# Binding the strand surface of ATP synthase epsilon

A phenylalanine juts from a strand of the ATP synthase epsilon chain of Mycobacteriales, with hydrophobic and acidic side chains nearby. This surface is the target for a 67-residue helical minibinder.

Target sequence: MSEFTVELISVEEKFWNGPAVEVLARTTVGEIGVLPGHIPVFGQLAEGFTVTIVDPEGERHVAAVDGGFISVTPTLVTILAEGAQWANDVDIAAQESVLAAEPEGTPAYLRAQARLSAKELAV

Starting binder: MDPAADILVTLMRMGDLRILARAFRLVARVKGFTDEEAFRWLRREVASPEVYRRLYRSSREALRRFP

The two are predicted to dock like this:
């Protein structure tokens, strides 16, 4: 199976760089599933959602992303994120507290929603 | 070309200055650049002088309009 390179970069550091066979993301106009050889695509990442990177071994890497951009070429997917957190690093109770305290649709609510979604999607 | 520079050129061509300003600031923050350092970096990344000048003008306008 063909593969492509993914770079996921956040403000603090390069968050991921490696091979992938699939990337799943949510843009402001809908979900995108990127497989090897995908036509070029550019999109703005929706807030409150996640990015999933499937590596060549089939392992799923799920991160919450706090907005940004995704750029797709046939051999490289670049994700520039305003913030990111791996599902494994999420404190569920903390995020649930934020959802309870914050009005729906605010940035803080959406960041917590993304993190809880990432936790649910991770295998 | 660095994918971050390509993102900015793409957004310049799409014409949404609010999004261009947001993307410019994100790229600058990711790279650890001041605005001036970002423009010098873009001058090196964008091979076409005409595309660079257009990107410069659009980005300056975007940053001015959407502080």
């Amino acid at each position: 199976m063909s593969e492509f390179t993914v770079e996921l970069i956040s403000v603090e550091e390069k968050f991921w760089n490696g091979p992938a066979v699939e990337v799943l993301a949510r843009t402001t106009v809908g979900e995108i599933g990127v497989l090897p050889g995908h036509i070029p695509v550019f999109g703005q990442l929706a807030e409150g959602f996640t990015v999933t990177i499937v590596d060549p071994e089939g392992e799923r890497h799920v991160a919450a992303v706090d907005g940004g951009f995704i750029s797709v070429t046939p051999t490289l997917v670049t994700i520039l994120a305003e913030g990111a957190q791996w599902a494994n690093d999420v404190d569920i109770a903390a995020q649930e507290s934020v959802l309870a305290a914050e009005p729906e649709g605010t940035p803080a609510y959406l960041r917590a929603q993304a993190r809880l979604s990432a936790k649910e999607l991770a295998v | 070309m660095d994918p971050a520079a390509d993102i900015l050129v793409t957004l310049m061509r799409m014409g949404d200055l609010r999004i261009l300003a947001r993307a410019f600031r994100l790229v600058a923050r990711v790279k650890g650049f001041t605005d001036e350092e970002a423009f010098r970096w873009l001058r090196r990344e964008v091979a076409s002088p005409e595309v660079y000048r257009r990107l410069y003008r659009s980005s300056r306008e975007a940053l001015r309009r959407f502080p």

That phenylalanine is target Phe69, and the binder's first and second helices both reach it. Every structure and outcome here comes from computation, with nothing measured in the laboratory. Mutations are always in the binder, and each variant is compared with the reference, the best design so far.

## Around the target's phenylalanines

Q: How would A4S, L11M, R22K and R29S change the interaction with the target?

A: They are predicted to weaken it. In the reference, Leu11 rests on target Phe42 and Phe69, Arg22 forms salt bridges with target Glu47 and Glu82, and Arg29 lies against target Val11. The variant cannot be placed reliably, so the cause stays unresolved.

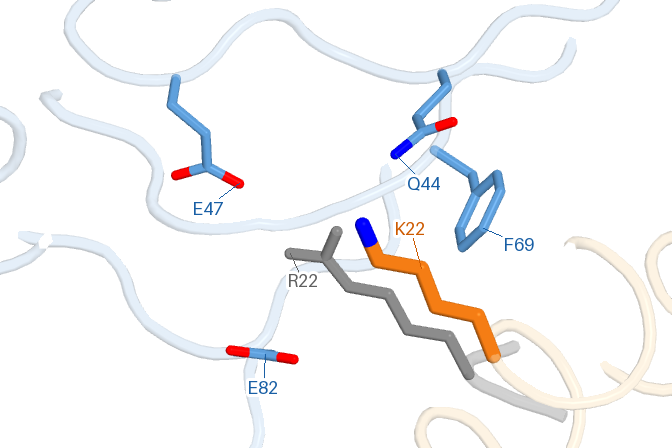
R22K, with the old side chain gray, the new one orange and target Gln44, Glu47, Phe69 and Glu82 blue. Each close-up shows one of several predicted models, with close polar atoms joined by dashes; only those that persist from model to model count as bonds in the text.

Q: How does I7A alter the interaction?

A: The predicted interaction is greatly diminished. Ile7, on helix 1, nestles among target Phe42, Ser71 and Leu80. With alanine, no dependable binding arrangement emerges, probably because a methyl group cannot fill this largely hydrophobic space.

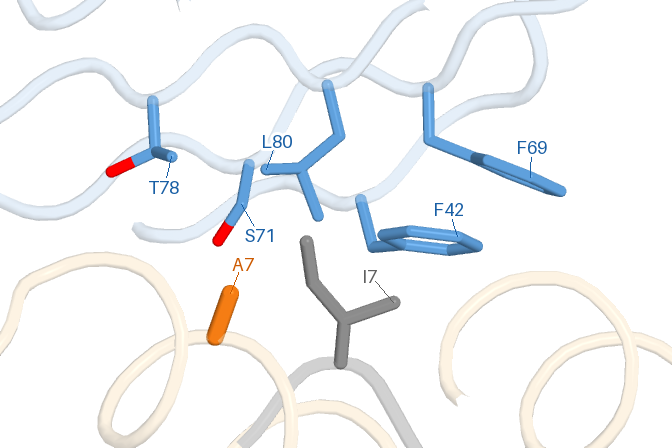
I7A beside target Phe42, Ser71 and Leu80.

Q: Could A23G boost binding?

A: Yes, it is predicted to, and this variant becomes the reference. Ala23, on helix 2, presses against target Phe69, whereas glycine only grazes it. Glycine usually destabilizes helices, but removing the methyl may let this helix settle more comfortably over the ring.

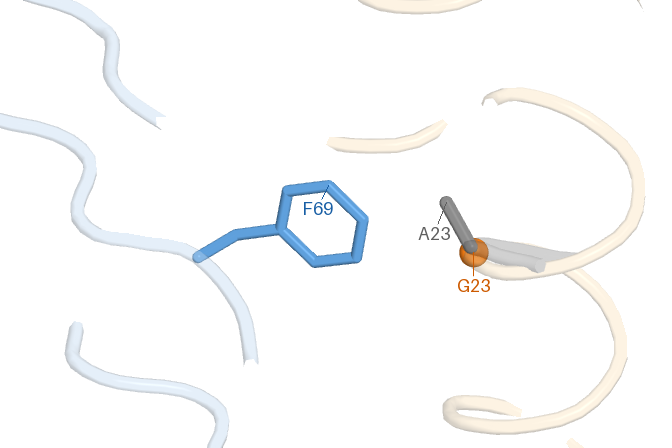
A23G beside target Phe69.

Q: How would P3L, T10Y and I19L change the interaction?

A: They would weaken it sharply, according to the prediction. Position 3 still meets target Leu76 and Thr78, and position 10 still meets target Phe42, while position 19 shifts from target Phe69 to Gln44. Trading an aromatic partner for a polar one, or adding bulk on helix 1, could contribute.

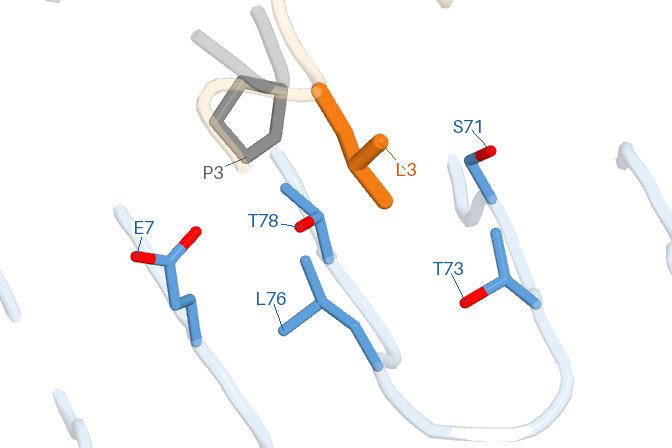
P3L near target Leu76 and Thr78.

Q: What do A4L, L11I and S48D do to the interaction?

A: The modelled interaction is enhanced, and all three are carried forward. Ala4 has no lasting partner, but Leu4 reaches target Leu80, plausibly burying more hydrophobic surface. Ile11 keeps target Phe42 and Phe69, loop residue Asp48 stays off the interface, and binder Ile19 gains target Gln44. No mutation can be credited alone.

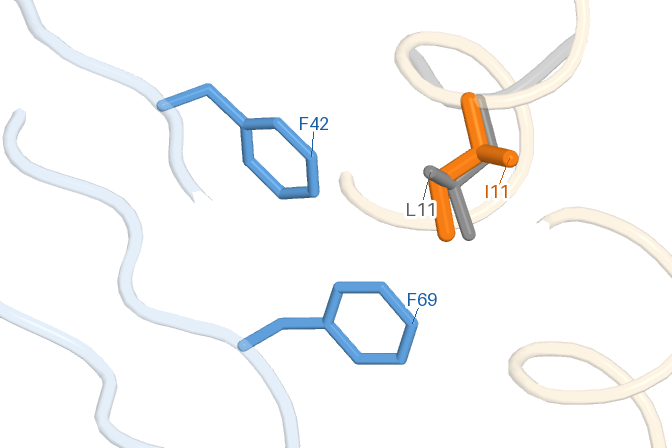
L11I beside target Phe42 and Phe69.

Q: Could I11Y tighten binding?

A: No, predicted binding falls steeply. Tyrosine touches target Phe42 and Phe69 as isoleucine does, but binder Ile7 loses target Leu80. The larger ring may prop helix 1 away from the strands.

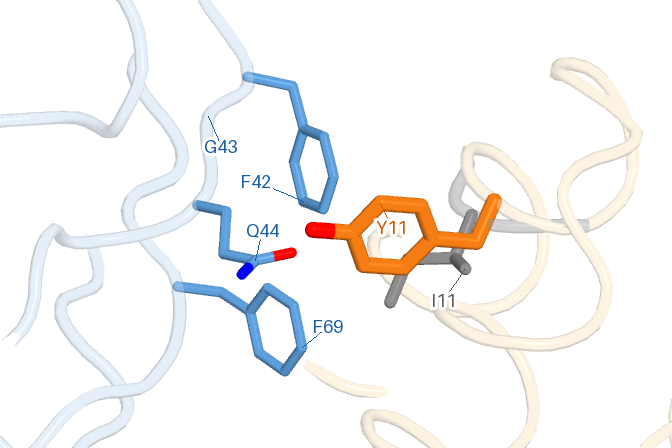
I11Y among target Phe42, Gly43, Gln44 and Phe69.

Q: How would I11L, I19A, A38L and V51E change the interaction?

A: They are expected to strengthen it, and the reference takes on all four. Leu11 keeps target Phe42 and Phe69, Ala19 largely withdraws from target Gln44 and Phe69, and binder Ile7 now reaches Phe69. Leu38 and Glu51, on helices 3 and 4, lack steady target partners. A better fit around the rings is one possible reason.

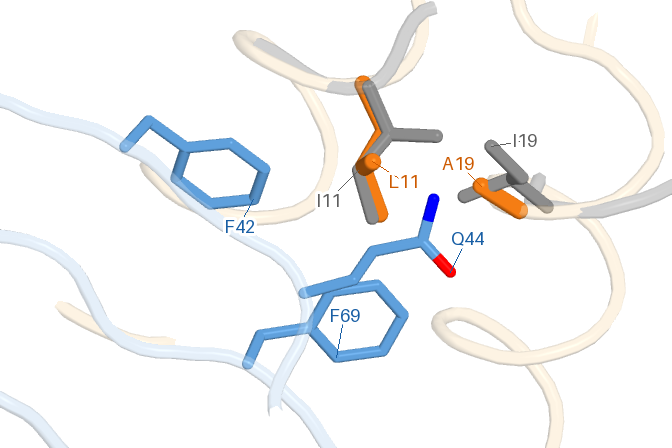
I11L and I19A with target Phe42, Gln44 and Phe69.

## From target Val11 to the acidic rim

Q: How do T10L, R29Y and V30S alter the interaction?

A: The computed interaction is much diminished. Leu10 keeps target Phe42, but Tyr29, though still on target Val11, gives up the salt bridge to target Glu82. Ser30 only skims target Ile9 and Val11, which valine covers. Binder Ile7 and Arg22 also lose packing, so both charge pairing and hydrophobic burial seem to suffer.

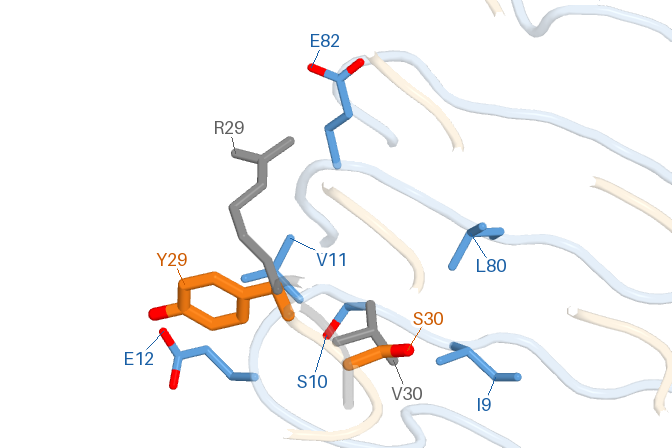
V30S and R29Y near target Ile9, Val11 and Glu82.

Q: Could L4S, I7W, D16H and R22D boost binding?

A: No, they likely reduce it, and the modelled binder sits differently. Ser4 hydrogen-bonds to the backbone of target Val11, Trp7 to that of target Ile9 and Ala81, and His16 meets target Phe42. Asp22 forfeits the salt bridges to target Glu47 and Glu82. The new contacts apparently do not repay what is lost.

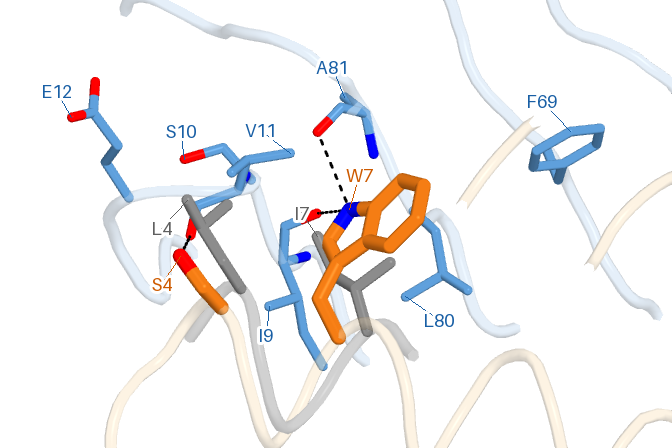
I7W and L4S near target Ile9, Val11 and Ala81, with the old binder laid onto the new pose.

Q: How would P3N, T10A and R22H change the interaction?

A: They are predicted to weaken it greatly. Asn3 trades packing against target Leu76 and Thr78 for a hydrogen bond to Thr78, while Ala10 keeps target Phe42. His22 touches target Gly67 and Phe69 and hydrogen-bonds to Glu82, but the salt bridges disappear. Mostly uncharged, histidine probably suits this acidic rim less well than arginine.

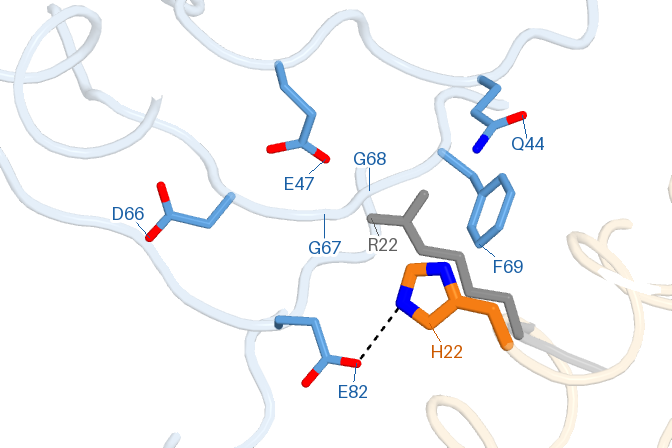
R22H among target Glu47, Gly67, Phe69 and Glu82.

Q: How does A19L alter the interaction?

A: It leaves the predicted interaction about the same, so the reference keeps alanine. Leucine gains packing against target Gln44, while binder Ile7 loses target Phe69 and binder Arg22 loses its packing against target Glu82. These shifts may cancel.

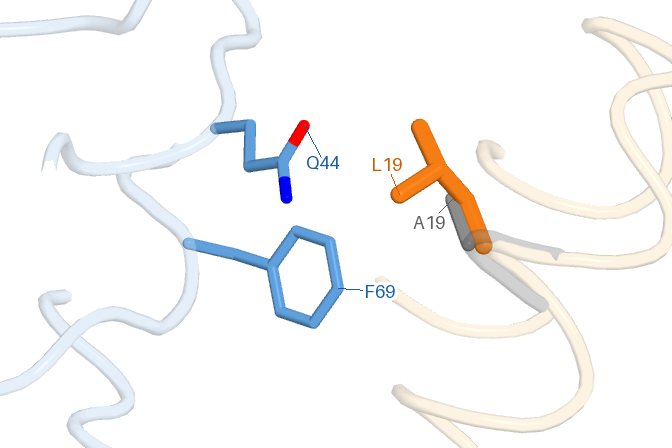
A19L beside target Gln44 and Phe69.

## Across the patch around target Leu80

Q: Could L4E, I7L, G23N and R29Y improve binding?

A: No, binding is expected to drop sharply, and the variant has no trustworthy placement. Judging from the reference, Glu4 would bring charge to target Ile9 and Leu80, Leu7 would reshape a central contact, Asn23 might crowd target Phe69, and Tyr29 could not form a salt bridge with target Glu82.

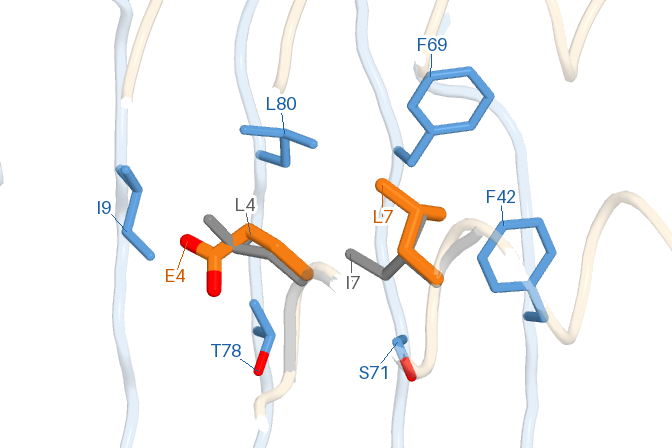
I7L and L4E near target Ile9, Phe42 and Leu80, with the variant laid onto the earlier design's pose.

Q: How would L11W, R22I, G23Y and L26W change the interaction?

A: They would weaken it severely in the prediction, which leaves the binder's position uncertain. In the reference, positions 11, 23 and 26 all border target Phe69, so large aromatic rings may overfill that space. Ile22 also removes the charge that pairs with target Glu47 and Glu82.

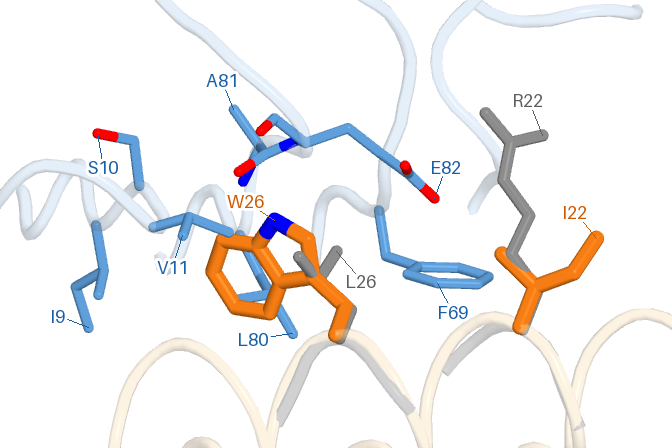
L26W and R22I near target Phe69, Leu80 and Glu82, with the variant laid onto the earlier design's pose.

Q: What does L4Y do to the interaction?

A: The modelled interaction is diminished. Tyrosine retains leucine's partners, target Ile9 and Leu80, and binder Val30 gains Leu80. However, binder Ile7 and Arg22 lose packing against target Phe69 and Glu82, respectively. The rigid ring may nudge the helices out of their preferred fit.

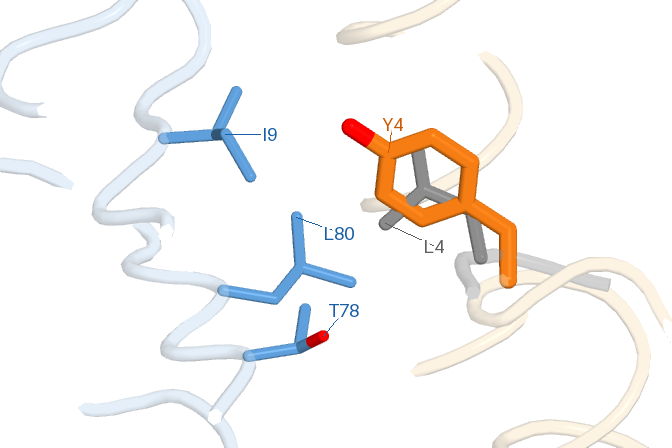
L4Y beside target Ile9, Thr78 and Leu80.

Q: Could A19N, R22K, L26E and R53D boost binding?

A: No, computed binding is far weaker. Asn19 adds a hydrogen bond to target Gln44, but Lys22 lies on target Phe69 without arginine's salt bridges. Leu26 spans target Phe69, Leu80, Ala81 and Glu82, whereas Glu26 covers less and brings negative charge close to Glu82, probably repelling it. Asp53 stays clear of the target.

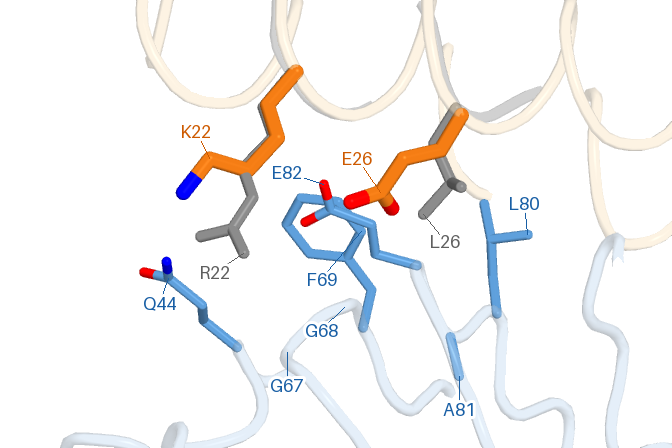
L26E and R22K among target Phe69, Leu80, Ala81 and Glu82.

Q: How would L11A, M14Q and V27S change the interaction?

A: They are expected to weaken it greatly. Ala11 keeps target Phe42 but no longer reaches Phe69, which binder Leu26 also loses. Gln14 scarcely meets target Phe42, where methionine makes firm contact, and position 27 remains marginal to target Leu80. Less hydrophobic cover over the rings is a plausible cause.

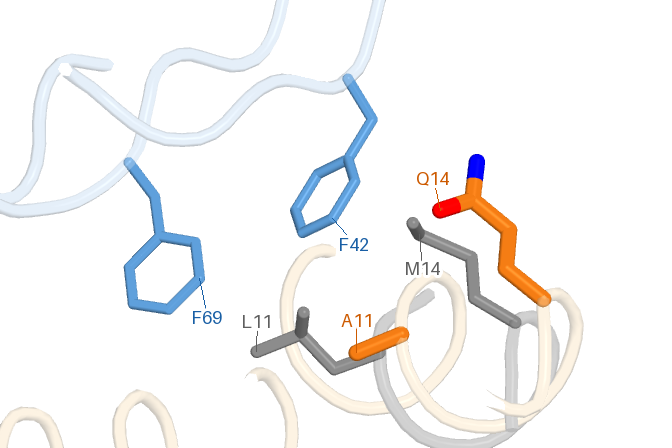
L11A and M14Q beside target Phe42 and Phe69.

Q: How do L4A, A21V and V27I alter the interaction?

A: The predicted interaction is strongly diminished. Ala4 lets go of target Ile9 and Leu80, and position 21 has no steady partner either way. Ile27 reaches target Leu80 more fully than valine does, but seemingly cannot make up for the missing leucine.

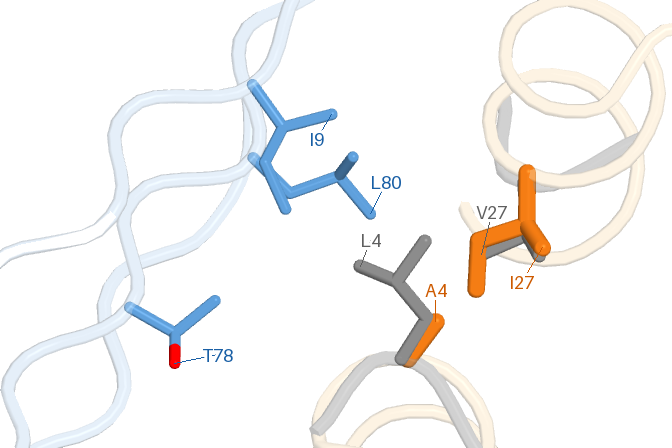
L4A and V27I near target Ile9, Thr78 and Leu80.

Q: Could P3I, L4W, M14I and V27L tighten binding?

A: No, predicted binding is much reduced. Ile3 loses target Leu76, while Trp4 spreads across target Ile9, Thr78 and Leu80. Contacts at positions 14 and 27 change little. Binder Ile7 loses target Phe69 and Leu80, and binder Val30 loses target Ile9, suggesting that added bulk displaces neighbouring side chains.

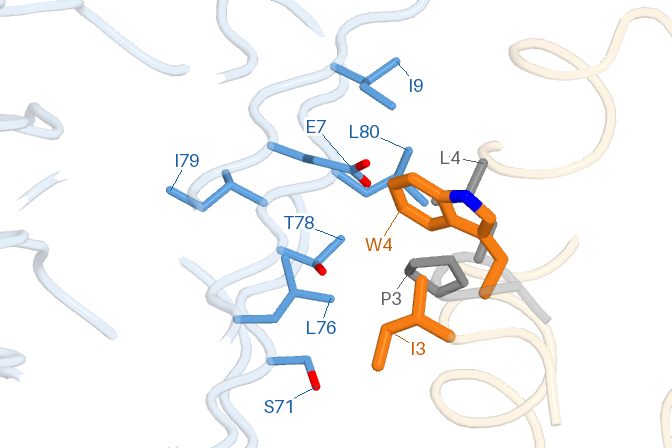
L4W and P3I among target Ile9, Leu76, Thr78 and Leu80.

## The whole interface

The best design carries A4L, I19A, A23G, A38L, S48D and V51E relative to the start. It is predicted to bind far better, with a confidently modelled interface.

Final binder: MDPLADILVTLMRMGDLRALARGFRLVARVKGFTDEELFRWLRREVADPEEYRRLYRSSREALRRFP

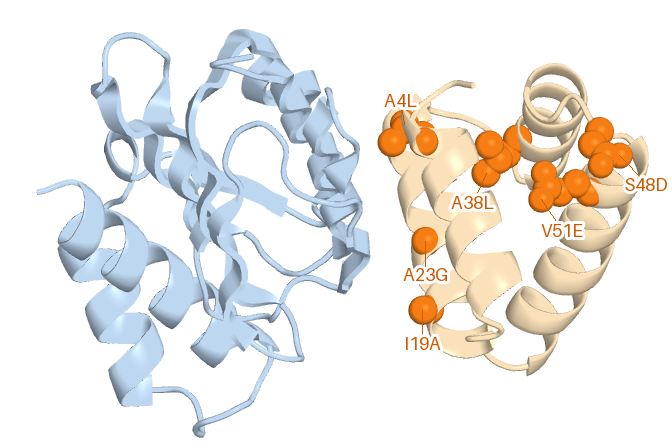
The final complex, with the target pale blue, the binder pale orange and side chains that differ from the start as orange spheres.

The predictions favor medium-sized hydrophobic side chains across the target's strands. On binder helix 1, Leu4 covers target Ile9 and Leu80, Ile7 spans target Phe42, Phe69, Ser71 and Leu80, and Leu11 meets both phenylalanines. Binder Thr10 and Met14 add cover over target Phe42, and binder Pro3 rests on target Leu76 and Thr78.

On helix 2, they favor Gly23 beside target Phe69, Leu26 between that ring and target Leu80, and Val30 against target Ile9 and Val11. Binder Arg22 pairs with target Glu47 and Glu82, and binder Arg29 with Glu82. Single mutations support the choices at positions 4, 7, 11 and 23 and show that position 19 accepts alanine or leucine. The other preferences rest on combined changes and are less certain.

The predictions argue against aromatic bulk at binder positions 4 and 11 and against trimming Ile7 to alanine. More tentatively, they discourage polar replacements on the hydrophobic face, an acid next to target Glu82, and giving up the arginines at the acidic rim.